Interface edits in a nanobody designed against acyl-coenzyme A thioesterase 13

Target, a HotDog-fold thioesterase from Asteroideae: MTTTVVSKELLPETAANVTRFITHCGGGPEVSEKYEGEGFSSDLIRSVLKVQHIHRGRVTCILTVKPYVCNAYNTFHGGAVGSIAEMVAIACARTVVKTDKELFLGELSISYLAAAVSQAEVIVDASIVRSGRNLTVVAIEFKLKDSERLNYLCRATFYNMPVASL

Starting nanobody: EVQLVESGGGLVQPGGSLTLSCAASGFTLSDYHAAWYRQAPGKKRELVAGINIGDYKDYADSVKGRFTISRDNAKNSVYLQMNSLRAEDTAVYYCAAGELFDYDDEDEADYWGQGTLVTVSS

This is the structural model for those sequences.
Amino acid sequence: MTTTVVSKELLPETAANVTRFITHCGGGPEVSEKYEGEGFSSDLIRSVLKVQHIHRGRVTCILTVKPYVCNAYNTFHGGAVGSIAEMVAIACARTVVKTDKELFLGELSISYLAAAVSQAEVIVDASIVRSGRNLTVVAIEFKLKDSERLNYLCRATFYNMPVASL
Amino acid sequence: EVQLVESGGGLVQPGGSLTLSCAASGFTLSDYHAAWYRQAPGKKRELVAGINIGDYKDYADSVKGRFTISRDNAKNSVYLQMNSLRAEDTAVYYCAAGELFDYDDEDEADYWGQGTLVTVSS
Repeated sequence: MTTTVVSKELLPETAANVTRFITHCGGGPEVSEKYEGEGFSSDLIRSVLKVQHIHRGRVTCILTVKPYVCNAYNTFHGGAVGSIAEMVAIACARTVVKTDKELFLGELSISYLAAAVSQAEVIVDASIVRSGRNLTVVAIEFKLKDSERLNYLCRATFYNMPVASL
Repeated sequence: EVQLVESGGGLVQPGGSLTLSCAASGFTLSDYHAAWYRQAPGKKRELVAGINIGDYKDYADSVKGRFTISRDNAKNSVYLQMNSLRAEDTAVYYCAAGELFDYDDEDEADYWGQGTLVTVSS
């Protein structure tokens, strides 16, 4: 049984919001005003990710590389790496950046170091690197669960945009 | 009253060690990003090390492998362990903290200490 571990320093509603975001891929009322954006890619991502740990400034998830997220070579699809990295990075940023700011992805860099094969279990580990008033930088590592081999190394930069209050 | 207070500075010989402390009062430092800066005479203040709310640590290249930043939430404090000290480490060291704080923009710090002098000299 996989149970999400939440640090005691984290407010229960923050932990619930992060869990809901990952589980529903942006479908929750607190984290998304863009409900119409839910689609096939959101459902796919929900089927392969489970939240493992939630701490202030760090979120880990377990990714199961199911056939539906693989390319024709039966390895984890490179585009899916980007989608999952962005999602987990947003979840990580939300443990620090409050909902009065919107997170706009300005840059995502990905180093494809080794391909994860079908059925691999991968730890997706996101950590806040910098969290300023205007900019949030998150590092994301994809490591095989059993060997800790680093398969993908990512960095996401978000611009922190004020929510309009007219 | 909200304060950050540095301590532990002093005179030390090259190759020596010092531990700087930064104690917070009036707020819970574990809810803040924190960093150490230093300013040598006639030079601009520079980042030495940062520890964010998630305990991610960042170091200036000039101190990597010699300095270690750490946090003790029970003492509401941040520390800088300085080993293998060199003459170029001579400076006033400042502690800073902010709820959202990009260390490259010092204006984002919410609080600053008054500084503690470290002199590395034979």

The site centred on target residues Ser127 to Arg133, a strand running into a loop, with Arg56 and Val96 nearby. It offered positive charges, hydrophobic side chains and backbone hydrogen-bonding groups. Numbering is sequential along each chain, not by an antibody scheme.

All structures and binding outcomes here came from computational prediction, not measurement. Each nanobody mutant was built from and compared with the reference, the best design up to that point.

Mutant 1, with asparagine in place of Ile53, tryptophan in place of Phe101 and proline in place of Asp102, was predicted to diminish binding sharply. Ile53 in CDR2 had rested against target Arg56 and Val96. In CDR3, Phe101 had hydrogen-bonded backbone to backbone with target Ser131, and Asp102 had formed a salt bridge with target Arg130. No reliable pose emerged; proline may have both removed the bridge and distorted the loop.

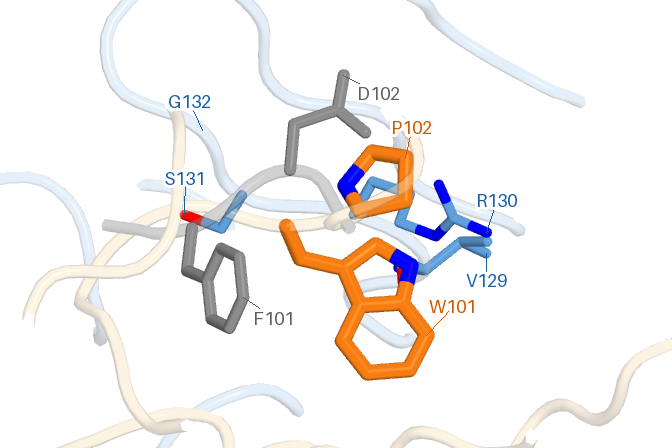
Trp101 and Pro102 (orange) overlaid on the reference pose, with the old side chains in gray and target Val129 to Gly132 in blue. The close-ups each come from a single predicted structure, whose polar contacts are dashed; only those that persist from model to model count as bonds in the text.

Mutant 2 carried glycine in place of Asp31, aspartate in place of Tyr56 and leucine in place of Glu108, and the modelled interface deteriorated severely. Asp31 in CDR1 had paired with target Arg56, Tyr56 had covered target Ile128 and Val129, and Glu108 had hydrogen-bonded to target Arg133. With contacts in every CDR altered, the nanobody could not be placed confidently.

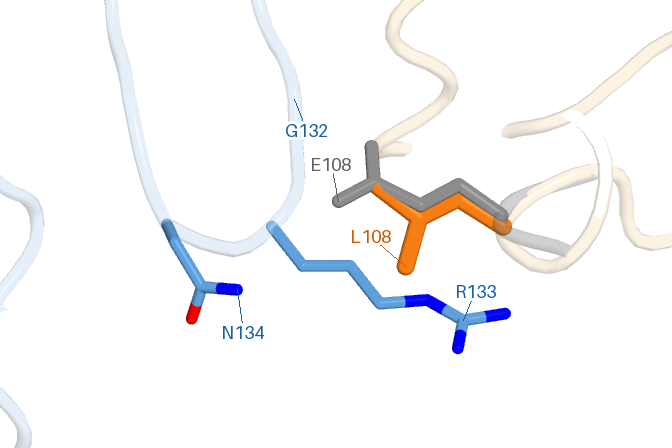
Leu108 overlaid on the reference pose beside target Gly132, Arg133 and Asn134.

Mutant 3, with threonine in place of Asp31, serine in place of Asn52 and alanine in place of Gly54, was predicted to boost binding and became the reference. Thr31 traded the salt bridge to target Arg56 for a backbone hydrogen bond and touched target Glu9. Ser52 kept the bond to the target Ile128 backbone and added contact with Val129, while Ala54 reached target Ser127. Closer CDR2 packing may have outweighed losses elsewhere, including the bond from binder Ser30 to target Arg56.

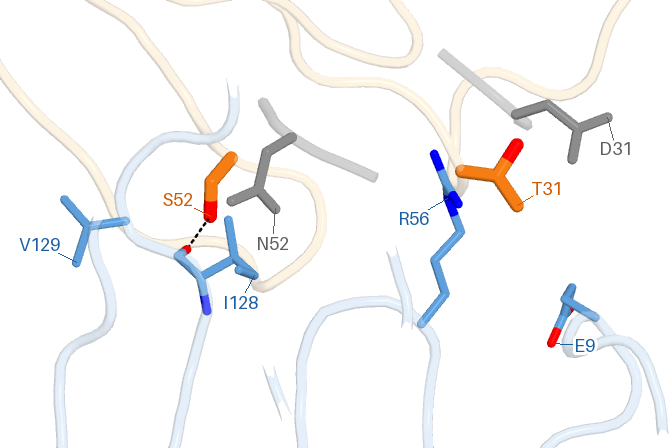
Ser52 and Thr31 with target Glu9, Arg56, Ile128 and Val129.

With threonine in place of Ser52 and leucine in place of Ala54, the modelled interface of mutant 4 deteriorated greatly. The smaller residues had lain against target Ser127 to Val129. No dependable pose remained, suggesting little room there for these branched side chains.

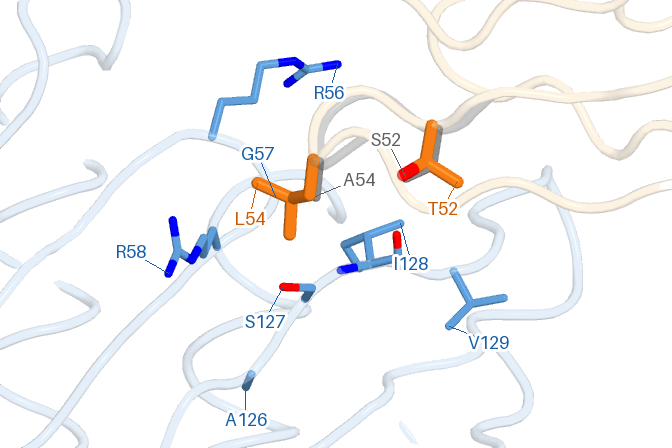
Leu54 and Thr52 overlaid on the reference pose near target Arg56 and Ser127 to Val129.

Lysine in place of Leu100, glutamine in place of Phe101 and tyrosine in place of Asp102 were predicted to diminish binding strongly in mutant 5. The old residues had engaged target Arg130 to Gly132, and the new contacts were uncertain. Removing an acid while adding a base plausibly suited this arginine-rich surface poorly.

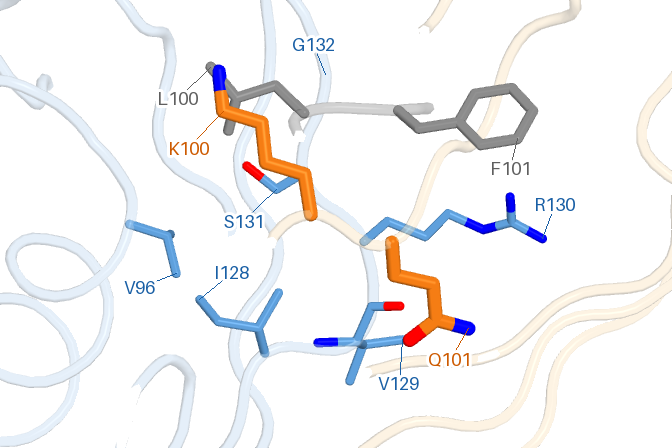
Lys100 and Gln101 with target Val96 and Ile128 to Gly132.

Mutant 6 had tryptophan in place of His33 and phenylalanine in place of Tyr56, and its modelled interface deteriorated markedly. His33 had touched target Arg130 and Ser131, while Tyr56 had hydrogen-bonded to target Arg155. Crowding by tryptophan or loss of the tyrosine hydroxyl could explain why no convincing pose was found.

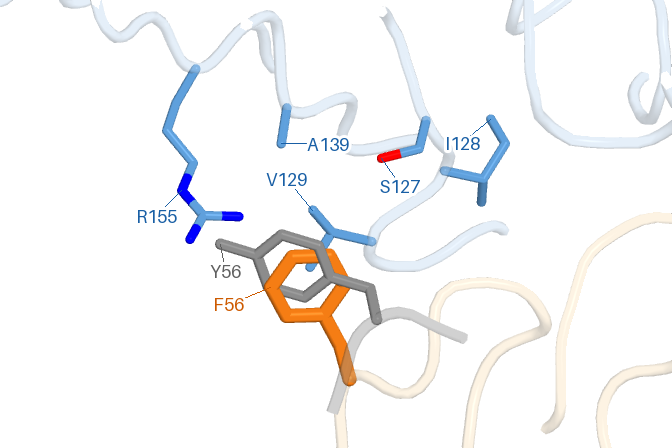
Phe56 with target Val129, Ala139 and Arg155.

Mutant 7, with glutamine in place of Thr31, tyrosine in place of Phe101 and glutamate in place of Asp104, was predicted to diminish binding greatly. The old residues had bonded to target Arg56, Ser131 and Arg130, respectively. The new pose was unreliable, and the contacts did not explain so large a response to fairly conservative edits.

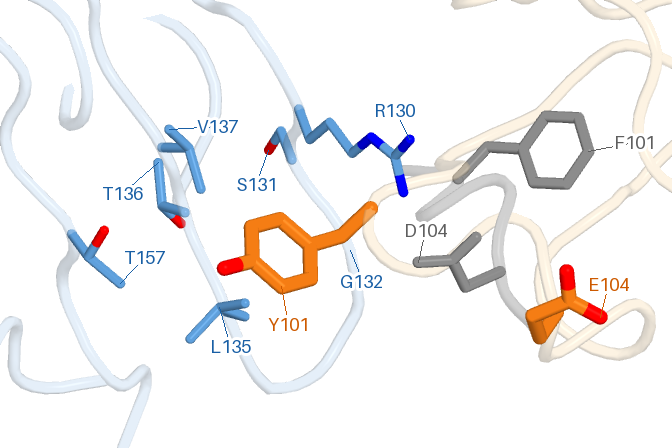
Tyr101 and Glu104 overlaid on the reference pose near target Arg130, Ser131 and Leu135.

In mutant 8, with asparagine in place of His33, glutamate in place of Phe101 and tryptophan in place of Tyr103, the modelled interface deteriorated sharply. These positions had met target Arg130 or Ser131, but their new contacts could not be assigned. A charge at position 101 may have unsettled the backbone pairing, though that edit was not isolated.

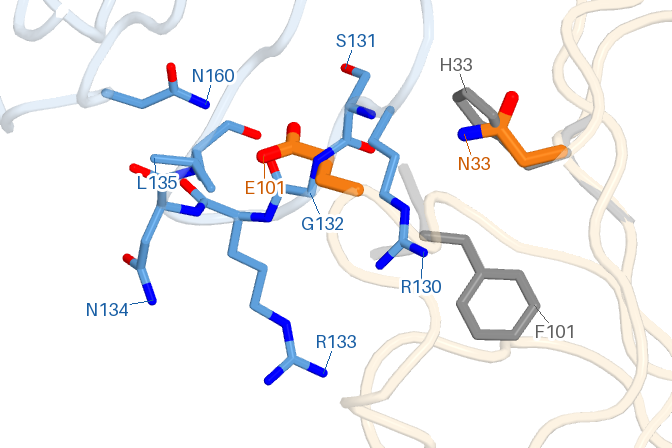
Glu101 and Asn33 overlaid on the reference pose near target Arg130 to Leu135.

Mutant 9 combined phenylalanine in place of Leu100, serine in place of Phe101 and aspartate in place of Glu108, and was predicted to diminish binding severely. The original residues had held target Ser131 to Arg133. No trustworthy pose resulted, perhaps because CDR3 changed shape or the shorter acid could not reach the target backbone.

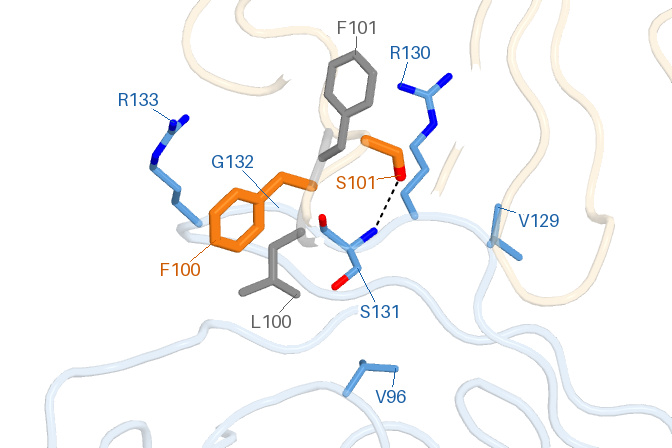
Phe100 and Ser101 with target Val96 and Val129 to Arg133.

Tyrosine in place of Ser52 and glycine in place of Asp102 made the modelled interface of mutant 10 deteriorate greatly. Ser52 had bonded to the target Ile128 backbone and Asp102 to target Arg130. The pose became uncertain; the ring probably crowded the strand, and glycine could supply no salt bridge.

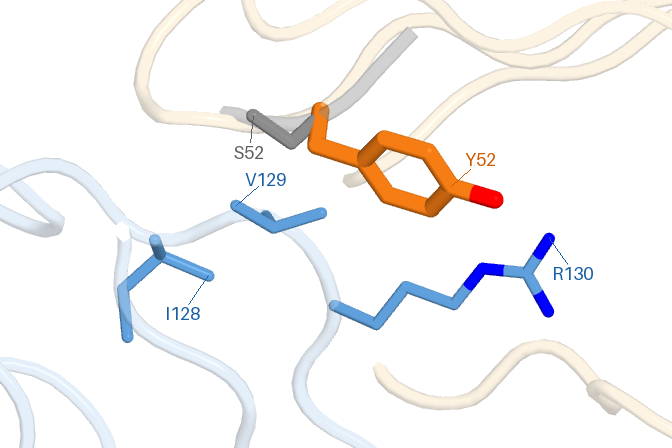
Tyr52 overlaid on the reference pose beside target Ile128, Val129 and Arg130.

Mutant 11 carried asparagine in place of His33 and tyrosine in place of Asp104, and the modelled interface improved, making it the reference. Where histidine had only packed, Asn33 hydrogen-bonded to the backbone and side chain of target Ser131. Tyr104 lay against target Arg130, which lost its salt bridges to binder Asp104 and Asp58. The new contacts apparently compensated, and Asn33 alone seemed unlikely to explain mutant 8.

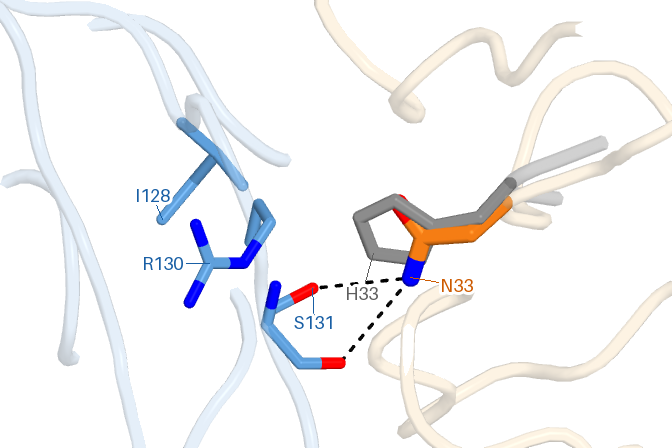
Asn33 with target Ile128, Arg130 and Ser131.

Mutant 12, with histidine in place of Ile53 and threonine in place of Phe101, was predicted to diminish binding strongly. Ile53 had nestled among target Arg56, Gly57, Val96 and Ile128, where a polar ring may fit badly. As in every earlier mutant replacing Phe101, the backbone partner of target Ser131, no reliable pose emerged.

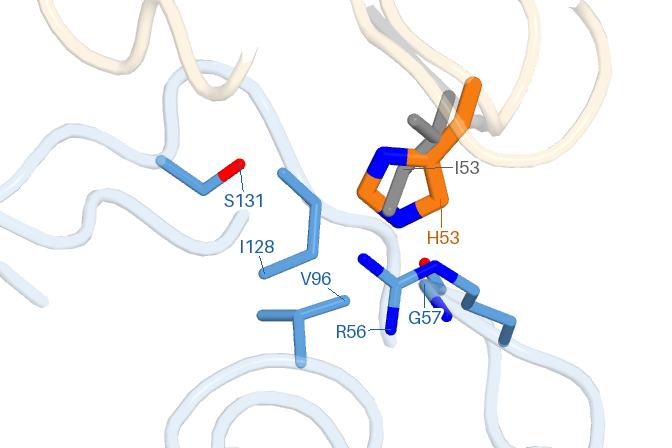
His53 overlaid on the reference pose among target Arg56, Gly57, Val96 and Ile128.

Valine in place of Ala34 and tryptophan in place of Tyr103 left predicted binding essentially unchanged in mutant 13, and the reference stood. Position 34 made no consistent target contact with either residue. Trp103 lost tyrosine's hydrogen bond to the target Val129 backbone but still lay against target Arg130, suggesting that aromatic packing mattered more.

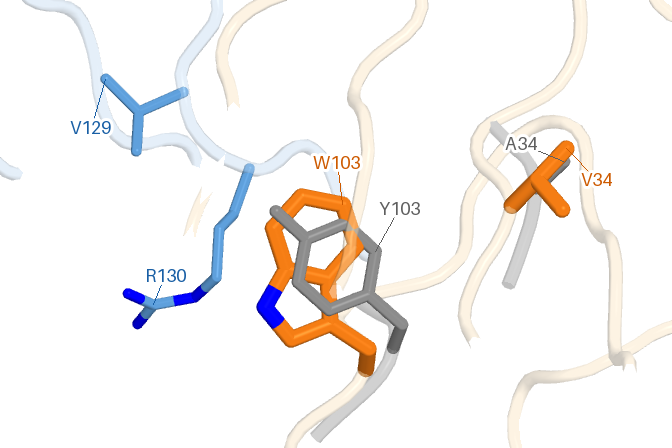
Trp103 and Val34 with target Val129 and Arg130.

With glutamate in place of Leu100 and aspartate in place of Tyr104, the modelled interface of mutant 14 held roughly steady, and neither edit was kept. Glu100 retained contact with target Arg133 and paired with target Lys101, while binder Asp104 and Asp58 regained their bridges to target Arg130. The extra salt bridges brought no clear gain, possibly because stripping water from charged groups offsets their attraction.

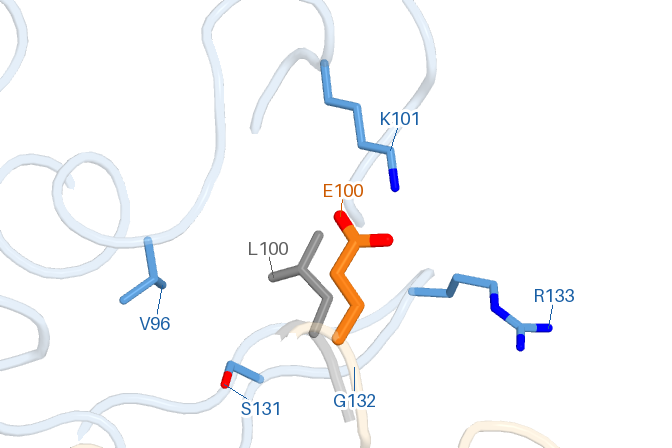
Glu100 with target Val96, Lys101 and Ser131 to Arg133.

Mutant 15, with tyrosine in place of Thr31, valine in place of Ile53 and tryptophan in place of Tyr103, was predicted to boost binding and became the reference. Tyr31 kept the backbone bond to target Arg56 and packed against both it and target Glu9. Val53 retained contact with target Arg56 and Ile128 but not Val96 or Gly57, the latter now touched by binder Ala54. Trp103 behaved as in mutant 13, so the gain more likely arose at position 31 or 53.

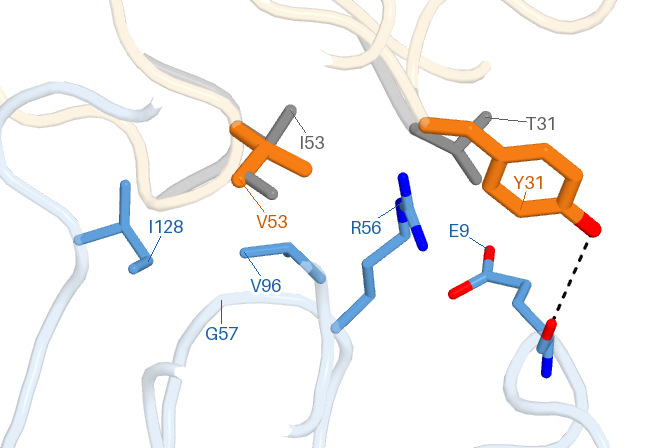
Val53 and Tyr31 with target Glu9, Arg56, Gly57, Val96 and Ile128.

Mutant 16 had serine in place of Asp102, leucine in place of Tyr104 and tryptophan in place of Asp107, and its modelled interface deteriorated severely. Asp102 and Tyr104 had both engaged target Arg130, whereas Asp107 had only grazed target Arg133. The nanobody could not be placed reliably, plausibly because its hold on Arg130 was disrupted.

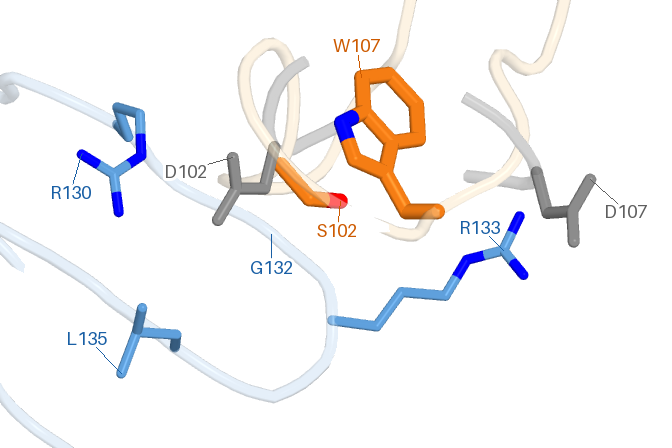
Ser102 and Trp107 overlaid on the reference pose near target Arg130, Gly132 and Arg133.

The best design was mutant 15, whose modelled interface was greatly improved over the start, although the prediction was only moderately confident. It carried Tyr31, Asn33, Ser52, Val53, Ala54, Trp103 and Tyr104.

Its sequence: EVQLVESGGGLVQPGGSLTLSCAASGFTLSYYNAAWYRQAPGKKRELVAGISVADYKDYADSVKGRFTISRDNAKNSVYLQMNSLRAEDTAVYYCAAGELFDWYDEDEADYWGQGTLVTVSS

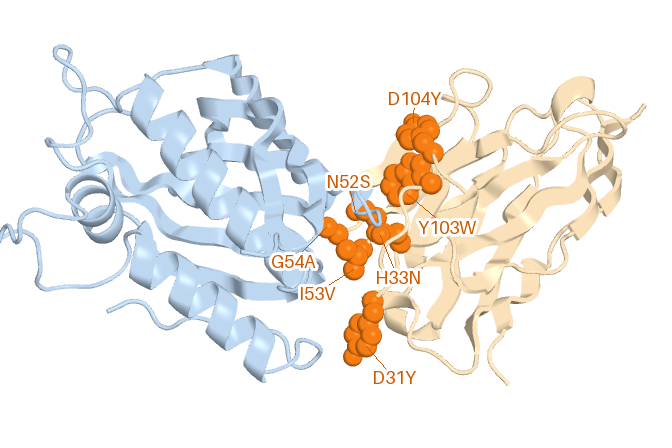
The final complex, with the target in pale blue, the nanobody in pale orange and side chains differing from the start as orange spheres.

Overall, the predictions favored a binder that followed the target strand with hydrogen bonds: small, polar Ser52 to target Ile128, and Asn33 and the Phe101 backbone to target Ser131. Beside these, they favored an aliphatic residue at 53, a small one at 54, and tyrosine at 56 against target Val129, Ala139 and Arg155. The target arginines were met by both acids and packing surfaces: Arg130 by Asp102 and aromatics at 103 and 104, Arg56 by Glu99 and Tyr31, and Arg133 by Leu100, Glu108 and Asp110. Acids at 100 and 104 were tolerated together, without clear benefit.

The predictions disfavored mutants that enlarged Ser52 or Ala54, put a polar residue at 53, or replaced Tyr56, Phe101, Asp102 or Glu108. Because every mutant combined edits, these preferences remained inferences about individual positions.